User: The target is the YopX protein domain-containing protein from Thermotogae.

Target sequence: MFEKIDYWISAASYSDRNGTWLIEAALIHPNIGETHEYGEEWTREEIIEKCDVFVFCLITKDEKGNWKRGDQLRKIETDKGTFVRVDGLEMTGDYLGDIPFFEGAR

Starting minibinder: MRLRLVEVREFEGELTDGRKIEGTVYDLVDEETGEVVAEIVLVIVRFKGRAYLYIYIWSKNRIKYYKFELPQ

In silico complex, binder last:
């Protein structure tokens, strides 16, 4: 039985905090079945809070515009703090792979 | 460059908190090359008598979006 995906992540922006890259904001799409088109801007804090309860995966567009499932996000605890990563490495800093940069609304 | 908007598909859904969504996906096509240079997504979200329009512009490795509350 495969784990159900609750949220998709399609883009993110990062900030540099004391030499460590952290998610500033991400575009999050609730998994409502057959569409991935509606997304909301979430903060890092919202993602970390929900990541304990809900399953997040990346989603990307291929060259033809088709959506493709990417890697699952996991929370990583280190001696330098809590981070969220899709590569599973116990390293400082957030990491969401090669997803596009997000420029949110103002 | 000559650009054309092409409707790709329409979609709808409902979030678990009762928000209802509907929208349309467009490709922005370069007519000279046939390549899609951006995708534009318009989404209307309705909840408790209020409606919001979201506009997403996907181009290469960037997404920009805008949100507006729609009048009654």
């Amino acid at each position: 039985m495969f784990e159900k995906i609750d949220y998709w992540i399609s883009a993110a922006s990062y900030s540099d905090r004391n030499g460590t890259w952290l998610i500033e904001a991400a575009l999050i799409h609730p998994n409502i079945g057959e569409t991935h088109e509606y997304g909301e801007e979430w903060t890092r804090e919202e993602i970390i809070e929900k990541c304990d309860v809900f399953v997040f995966c990346l989603i990307t567009k291929d060259e033809k515009g088709n959506w493709k499932r990417g890697d699952q996000l996991r929370k990583i605890e280190t001696d330098k703090g809590t981070f969220v990563r899709v590569d599973g490495l116990e390293m400082t800093g957030d990491y969401l792979g090669d997803i596009p940069f997000f420029e949110g609304a103002r | 460059m000559r650009l054309r908007l092409v409707e790709v598909r329409e979609f709808e859904g409902e979030l678990t908190d009762g928000r209802k969504i509907e929208g349309t996906v467009y490709d922005l096509v370069d007519e000279e090359t046939g390549e899609v240079v951006a995708e534009i997504v318009l989404v209307i979200v309705r909840f408790k008598g209020r409606a919001y329009l979201y506009i997403y512009i996907w181009s290469k490795n960037r997404i920009k979006y805008y949100k507006f509350e729609l009048p009654q």

Expert: Every structure and binding outcome here is predicted rather than measured.

User: Does editing the binder's Val41 to Ile leave binding unchanged?

Expert: Yes, predicted binding is about the same. Neither version of this strand 3 residue gives a reliable docking position, so there are no contacts to compare. The starting design remains the template, the best so far and the base for edits.

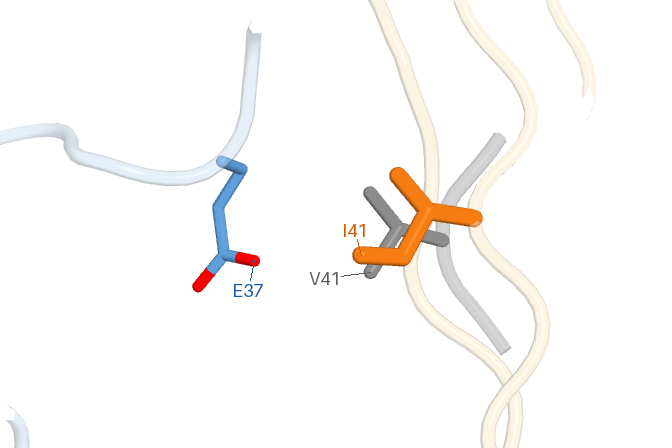
Val41 to Ile, with the old side chain gray, the new one orange and target Glu37 blue. Only one of the repeated predictions is pictured each time, with dashes for its possible hydrogen bonds; the discussion ignores those that don't recur across predictions.

User: Does the Glu39 to Phe design still hold onto the target as well?

Expert: Yes, and it is predicted to hold far better. The binder now docks in a defined way, with Phe39 on strand 3 against target Lys64 and Gly65. The ring probably offers a broad surface for the lysine's carbon chain and the glycine's backbone. This becomes the template.

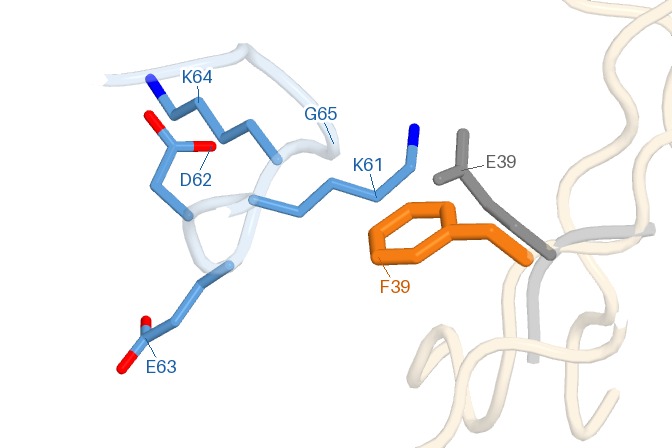
Glu39 to Phe, with target Lys61 through Gly65.

User: Do Phe11 to Lys, Arg19 to Tyr and Asn61 to Val together improve or worsen binding?

Expert: They greatly worsen predicted binding and are dropped. In the template, Phe11 rests on target Glu37, Arg19 bonds to target Tyr38 and Glu40, and Asn61 pairs backbones with target Phe101. The new design has no dependable placement, and no single edit can be blamed.

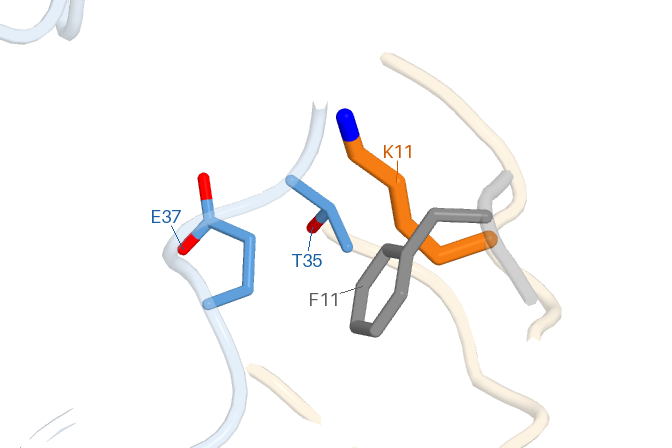
Phe11 to Lys, overlaid on the template's pose, with target Thr35 and Glu37.

User: Does Val41 to Tyr leave binding unchanged?

Expert: No, predicted binding falls sharply, so valine stays. Val41 sits against target Glu37, whereas the tyrosine design finds no convincing fit. The ring may be too large for this spot.

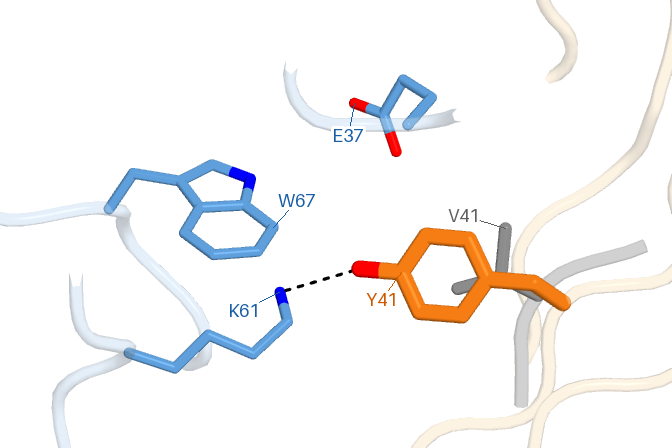
Val41 to Tyr, with target Glu37, Lys61 and Trp67.

User: With Glu14 to Thr, Tyr54 to Met and Tyr56 to His, does the binder hold on as well?

Expert: No, its modelled hold is far weaker, and the template stands. On strand 4, Tyr54 contacts target Tyr38, while Tyr56 lies against target Leu27 and Gly39, hydrogen-bonding to the latter's backbone. Glu14 only grazes target Ile32. Reliable docking disappears, plausibly through losing the tyrosines, though the edits are not separated.

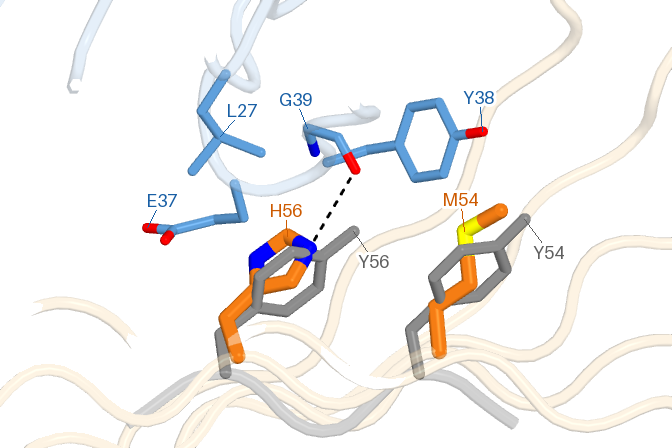
Tyr56 to His and Tyr54 to Met, with target Leu27, Tyr38 and Gly39.

User: Can you tell me whether Tyr65 to Met improves or worsens binding?

Expert: It improves predicted binding and joins the template. Tyr65, on strand 5, hydrogen-bonds to target Glu41 and touches target Phe102, Gly104 and Ala105. Methionine keeps the Phe102 packing and a backbone bond to target Glu103, adding another to Ala105. Binder Ile63 also reaches target Ser10. A flexible side chain may let the strand settle better.

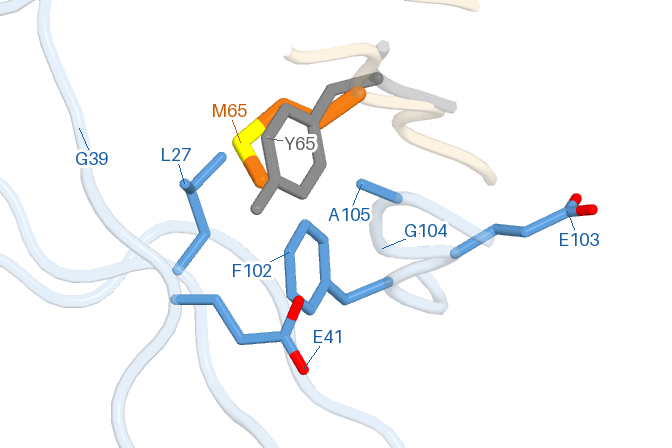
Tyr65 to Met, with target Glu41 and Phe102 through Ala105.

User: Do Ile21 to Leu, Val41 to Thr and Tyr66 to Phe leave binding unchanged?

Expert: No, computed binding goes up, and all three are kept. Leu21 on strand 2 preserves contact with target Tyr38. Thr41, similar in size to valine, hydrogen-bonds to target Glu37. Phe66 brushes target Ala105, where tyrosine has no lasting contact. The hydrogen bond could explain the gain, but it is not isolated.

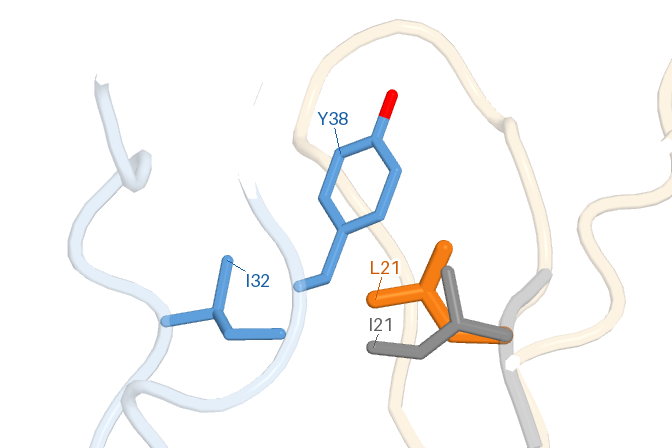
Ile21 to Leu, with target Ile32 and Tyr38.

User: Does the Asn61 to Lys design hold on as well as before?

Expert: No, it is predicted to hold less well, so asparagine stays. Both versions of this binder loop residue make the same backbone bond to target Phe101, leaving the loss unexplained.

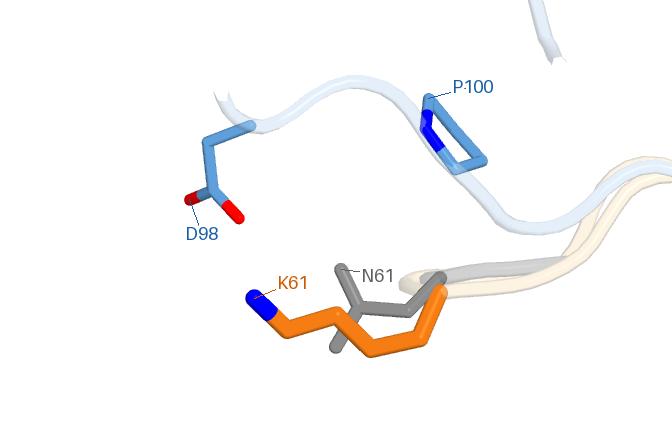
Asn61 to Lys, with target Asp98 and Pro100.

User: Does Tyr56 to Arg improve or worsen binding?

Expert: It worsens modelled binding severely and is discarded. Arginine trades tyrosine's contacts with target Leu27 and Gly39 for a salt bridge and hydrogen bond to target Glu37, which loses its bond to binder Thr41. It also brings positive charge near target Lys61. Lost packing and repulsion probably outweigh the new bonds.

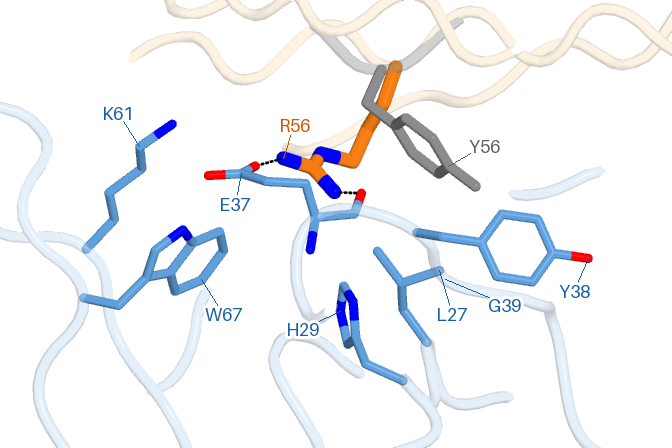
Tyr56 to Arg, with target Leu27, Glu37, Gly39 and Lys61.

User: Does Gly13 to Ser leave binding unchanged?

Expert: Yes, it is essentially unchanged in the prediction. Either residue at this strand 1 position only skims target Ile32. The template keeps glycine.

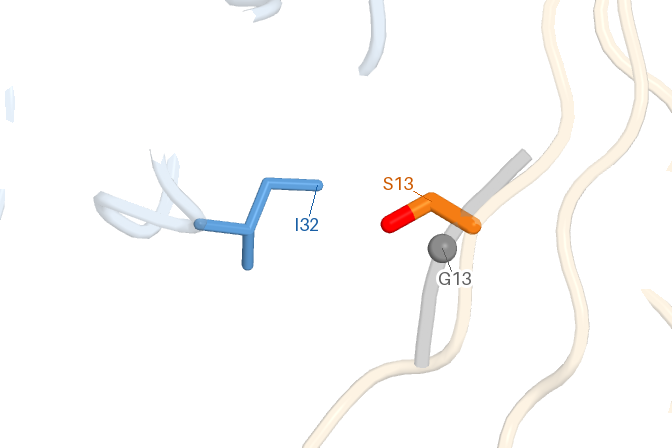
Gly13 to Ser, with target Ile32.

User: Does the Leu15 to Lys design still hold on as well?

Expert: No, its expected hold is much weaker, so leucine stays. Leu15 on strand 1 nestles against target Pro30, Ile32 and Tyr38. Lysine loses the proline contact, and its charge probably suits this hydrophobic patch poorly.

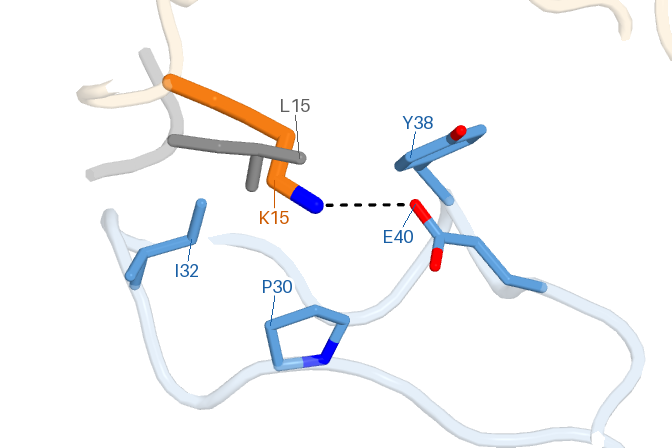
Leu15 to Lys, with target Pro30, Ile32 and Tyr38.

User: Can you tell me whether Arg62 to Pro improves or worsens binding?

Expert: It greatly worsens predicted binding, and the template stands. Arg62 on strand 5 lies on target Phe101 and forms a salt bridge with target Glu103. Proline touches both, but the bridge goes, as does binder Asn61's backbone pairing with Phe101. Its rigid ring likely distorts the strand.

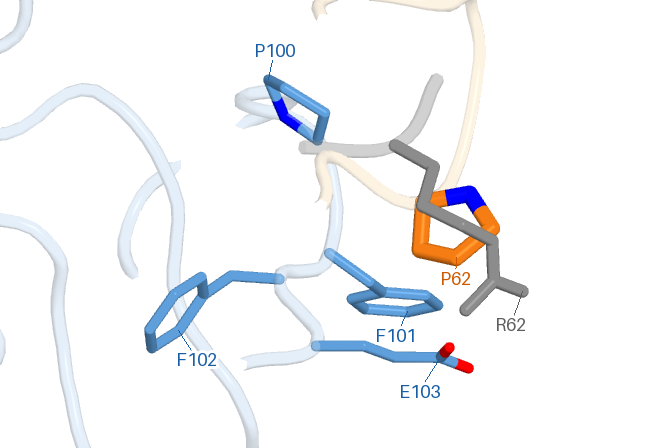
Arg62 to Pro, with target Pro100 through Glu103.

User: Does Glu14 to Ser leave binding unchanged?

Expert: Yes, computed binding is about level. Both residues make only glancing contact from strand 1 with target Ile32, so little seems to be at stake. Glutamate stays.

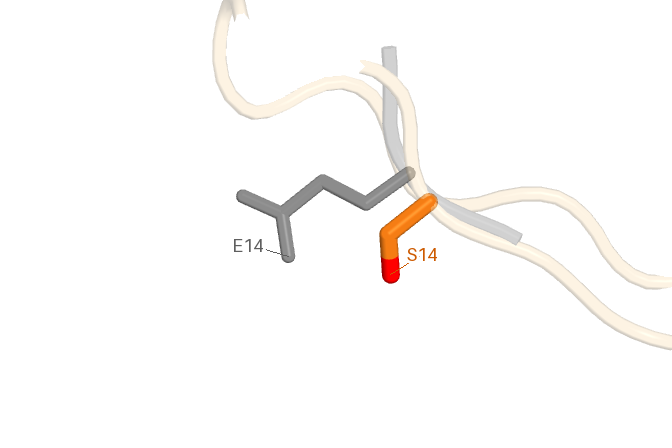
Glu14 to Ser, with no target residue near enough to draw.

User: Does the Trp58 to Ile design hold on as well as before?

Expert: Yes, and its predicted hold is better, making it the template. On strand 4, isoleucine retains tryptophan's packing against target Lys61 and Trp67 but gives up target Ser10. Binder Lys64 also loses a hydrogen bond to target Gly104. These losses do not explain the gain, though the smaller side chain may fit more easily.

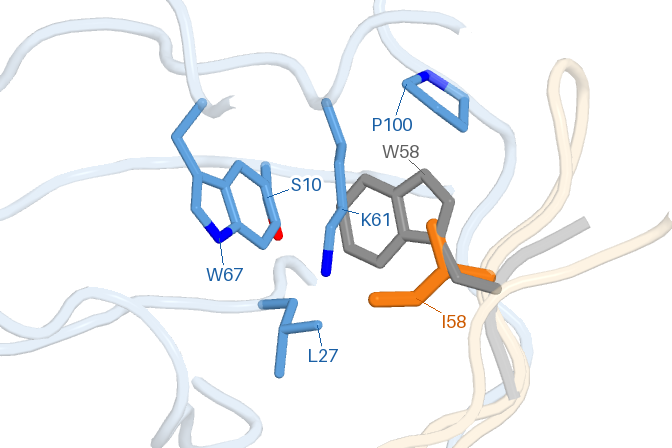
Trp58 to Ile, with target Ser10, Lys61 and Trp67.

User: Do Leu15 to Met, Phe39 to Glu and Val43 to His improve or worsen binding?

Expert: They make predicted binding far worse, and none is kept. Met15 retains target Tyr38 but loses Pro30 and Ile32. Glu39 replaces packing on target Lys61, Lys64 and Gly65 with a salt bridge to Lys61. His43 on strand 3 keeps valine's Tyr38 contact and adds a bond to target Glu37's backbone. The earlier gain from Phe39 makes its removal a suspect, but all three may contribute.

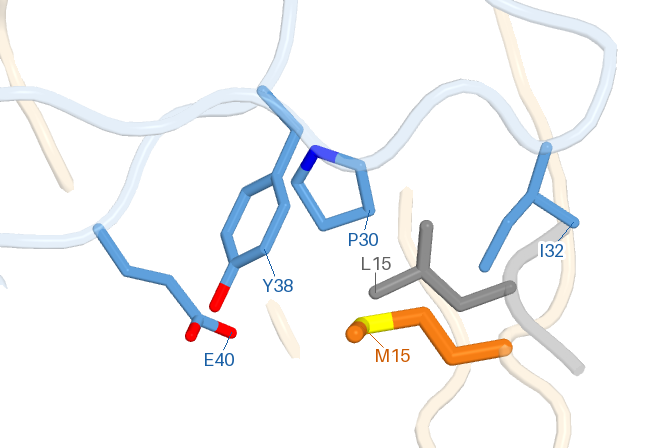
Leu15 to Met, with target Pro30, Ile32 and Tyr38.

User: Does Ile58 to Glu leave binding unchanged?

Expert: No, modelled binding goes down, so isoleucine stays. Glutamate forms a salt bridge with target Lys61 but stops packing against it and Trp67. Binder Arg19 also loses its bridge to target Glu40. Nonpolar contact appears more useful here than charge pairing.

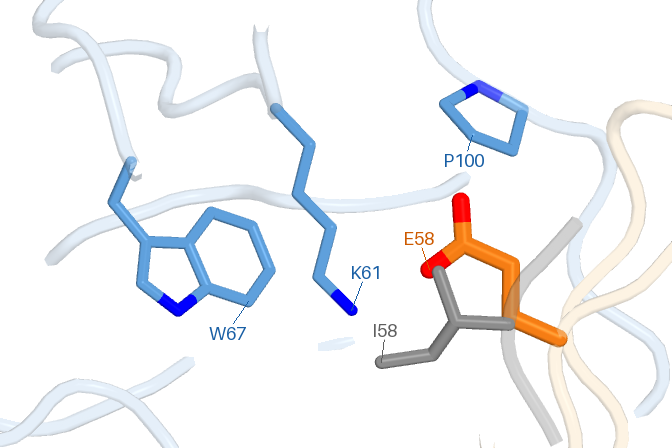
Ile58 to Glu, with target Lys61, Trp67 and Pro100.

User: Does the Phe66 to Tyr design still hold on as well?

Expert: Yes, it is predicted to hold about as well, and the template keeps phenylalanine. Neither strand 5 residue touches the target consistently. This reversal suggests that the earlier three-edit gain comes from Leu21, Thr41 or both.

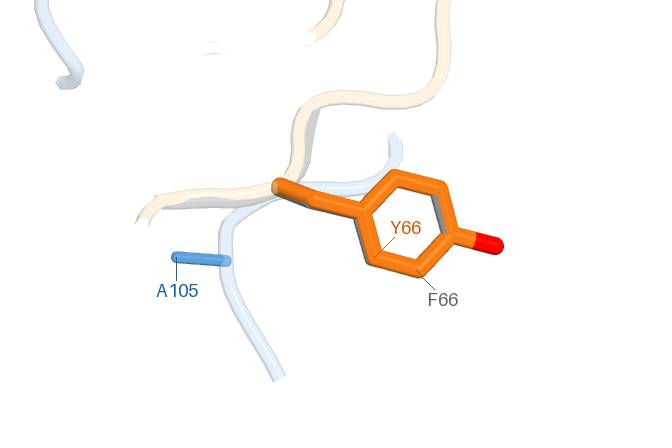
Phe66 to Tyr, with target Ala105.

User: Does Phe39 to Gln improve or worsen binding?

Expert: It worsens predicted binding, so phenylalanine stays. Glutamine hydrogen-bonds to target Lys61 but lacks the ring's packing across target Lys61, Lys64 and Gly65. Like glutamate, it seems a poor substitute for a broad nonpolar surface.

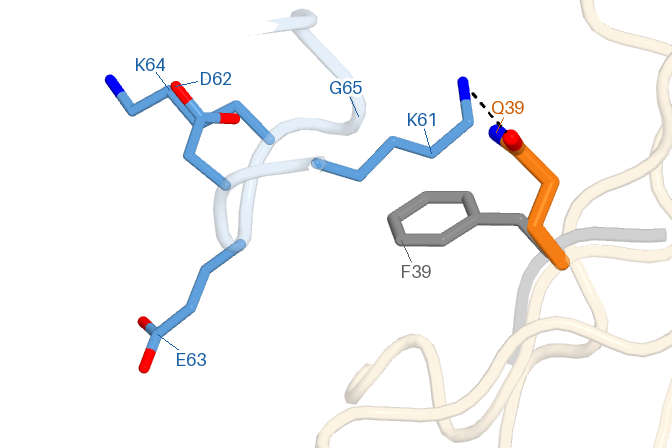
Phe39 to Gln, with target Lys61 through Gly65.

User: Which design is best overall?

Expert: The design carrying Ile21 to Leu, Glu39 to Phe, Val41 to Thr, Trp58 to Ile, Tyr65 to Met and Tyr66 to Phe. It is predicted to bind far better than the start, with a confidently modelled interface.

Its sequence: MRLRLVEVREFEGELTDGRKLEGTVYDLVDEETGEVVAFITLVIVRFKGRAYLYIYIISKNRIKMFKFELPQ

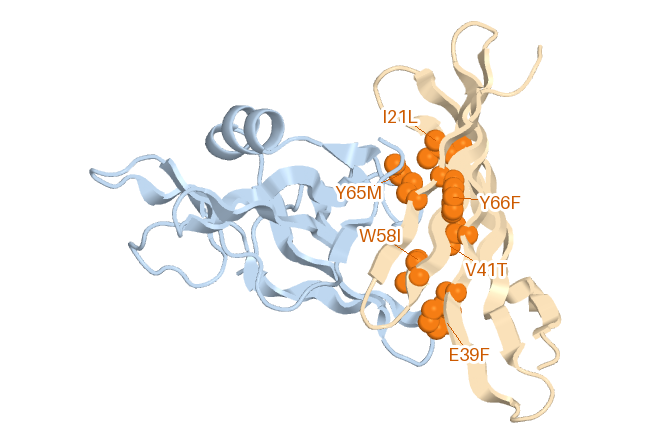
The whole complex, with the target pale blue, the binder pale orange and side chains changed from the start as orange spheres.

User: What does this target want from a binder?

Expert: The predictions favor nonpolar packing, even beside the target's lysines: an aromatic ring at binder position 39 against target Lys61, Lys64 and Gly65, and a compact hydrophobic residue at 58 against target Lys61 and Trp67.

They also favor surrounding target Tyr38 with binder Leu15, Leu21, Val43, Val45 and Tyr54, while Arg19 bonds to it and to target Glu40. Position 56 suits tyrosine, which covers target Leu27 and bonds to Gly39's backbone. Position 41 suits something small, such as threonine, beside target Glu37.

Binder residues 61 to 65 pair backbones with the target strand at Phe101 and Glu103. Here the models favor hydrophobic Ile63 and Met65, with positive Arg62 and Lys64 meeting target Glu103.

Binder positions 13, 14 and 66 appear tolerant. The predictions argue against lysine at 15 or 61, arginine at 56, a bulky ring at 41, proline at 62, and trading packing for polar bonds at 39 or 58.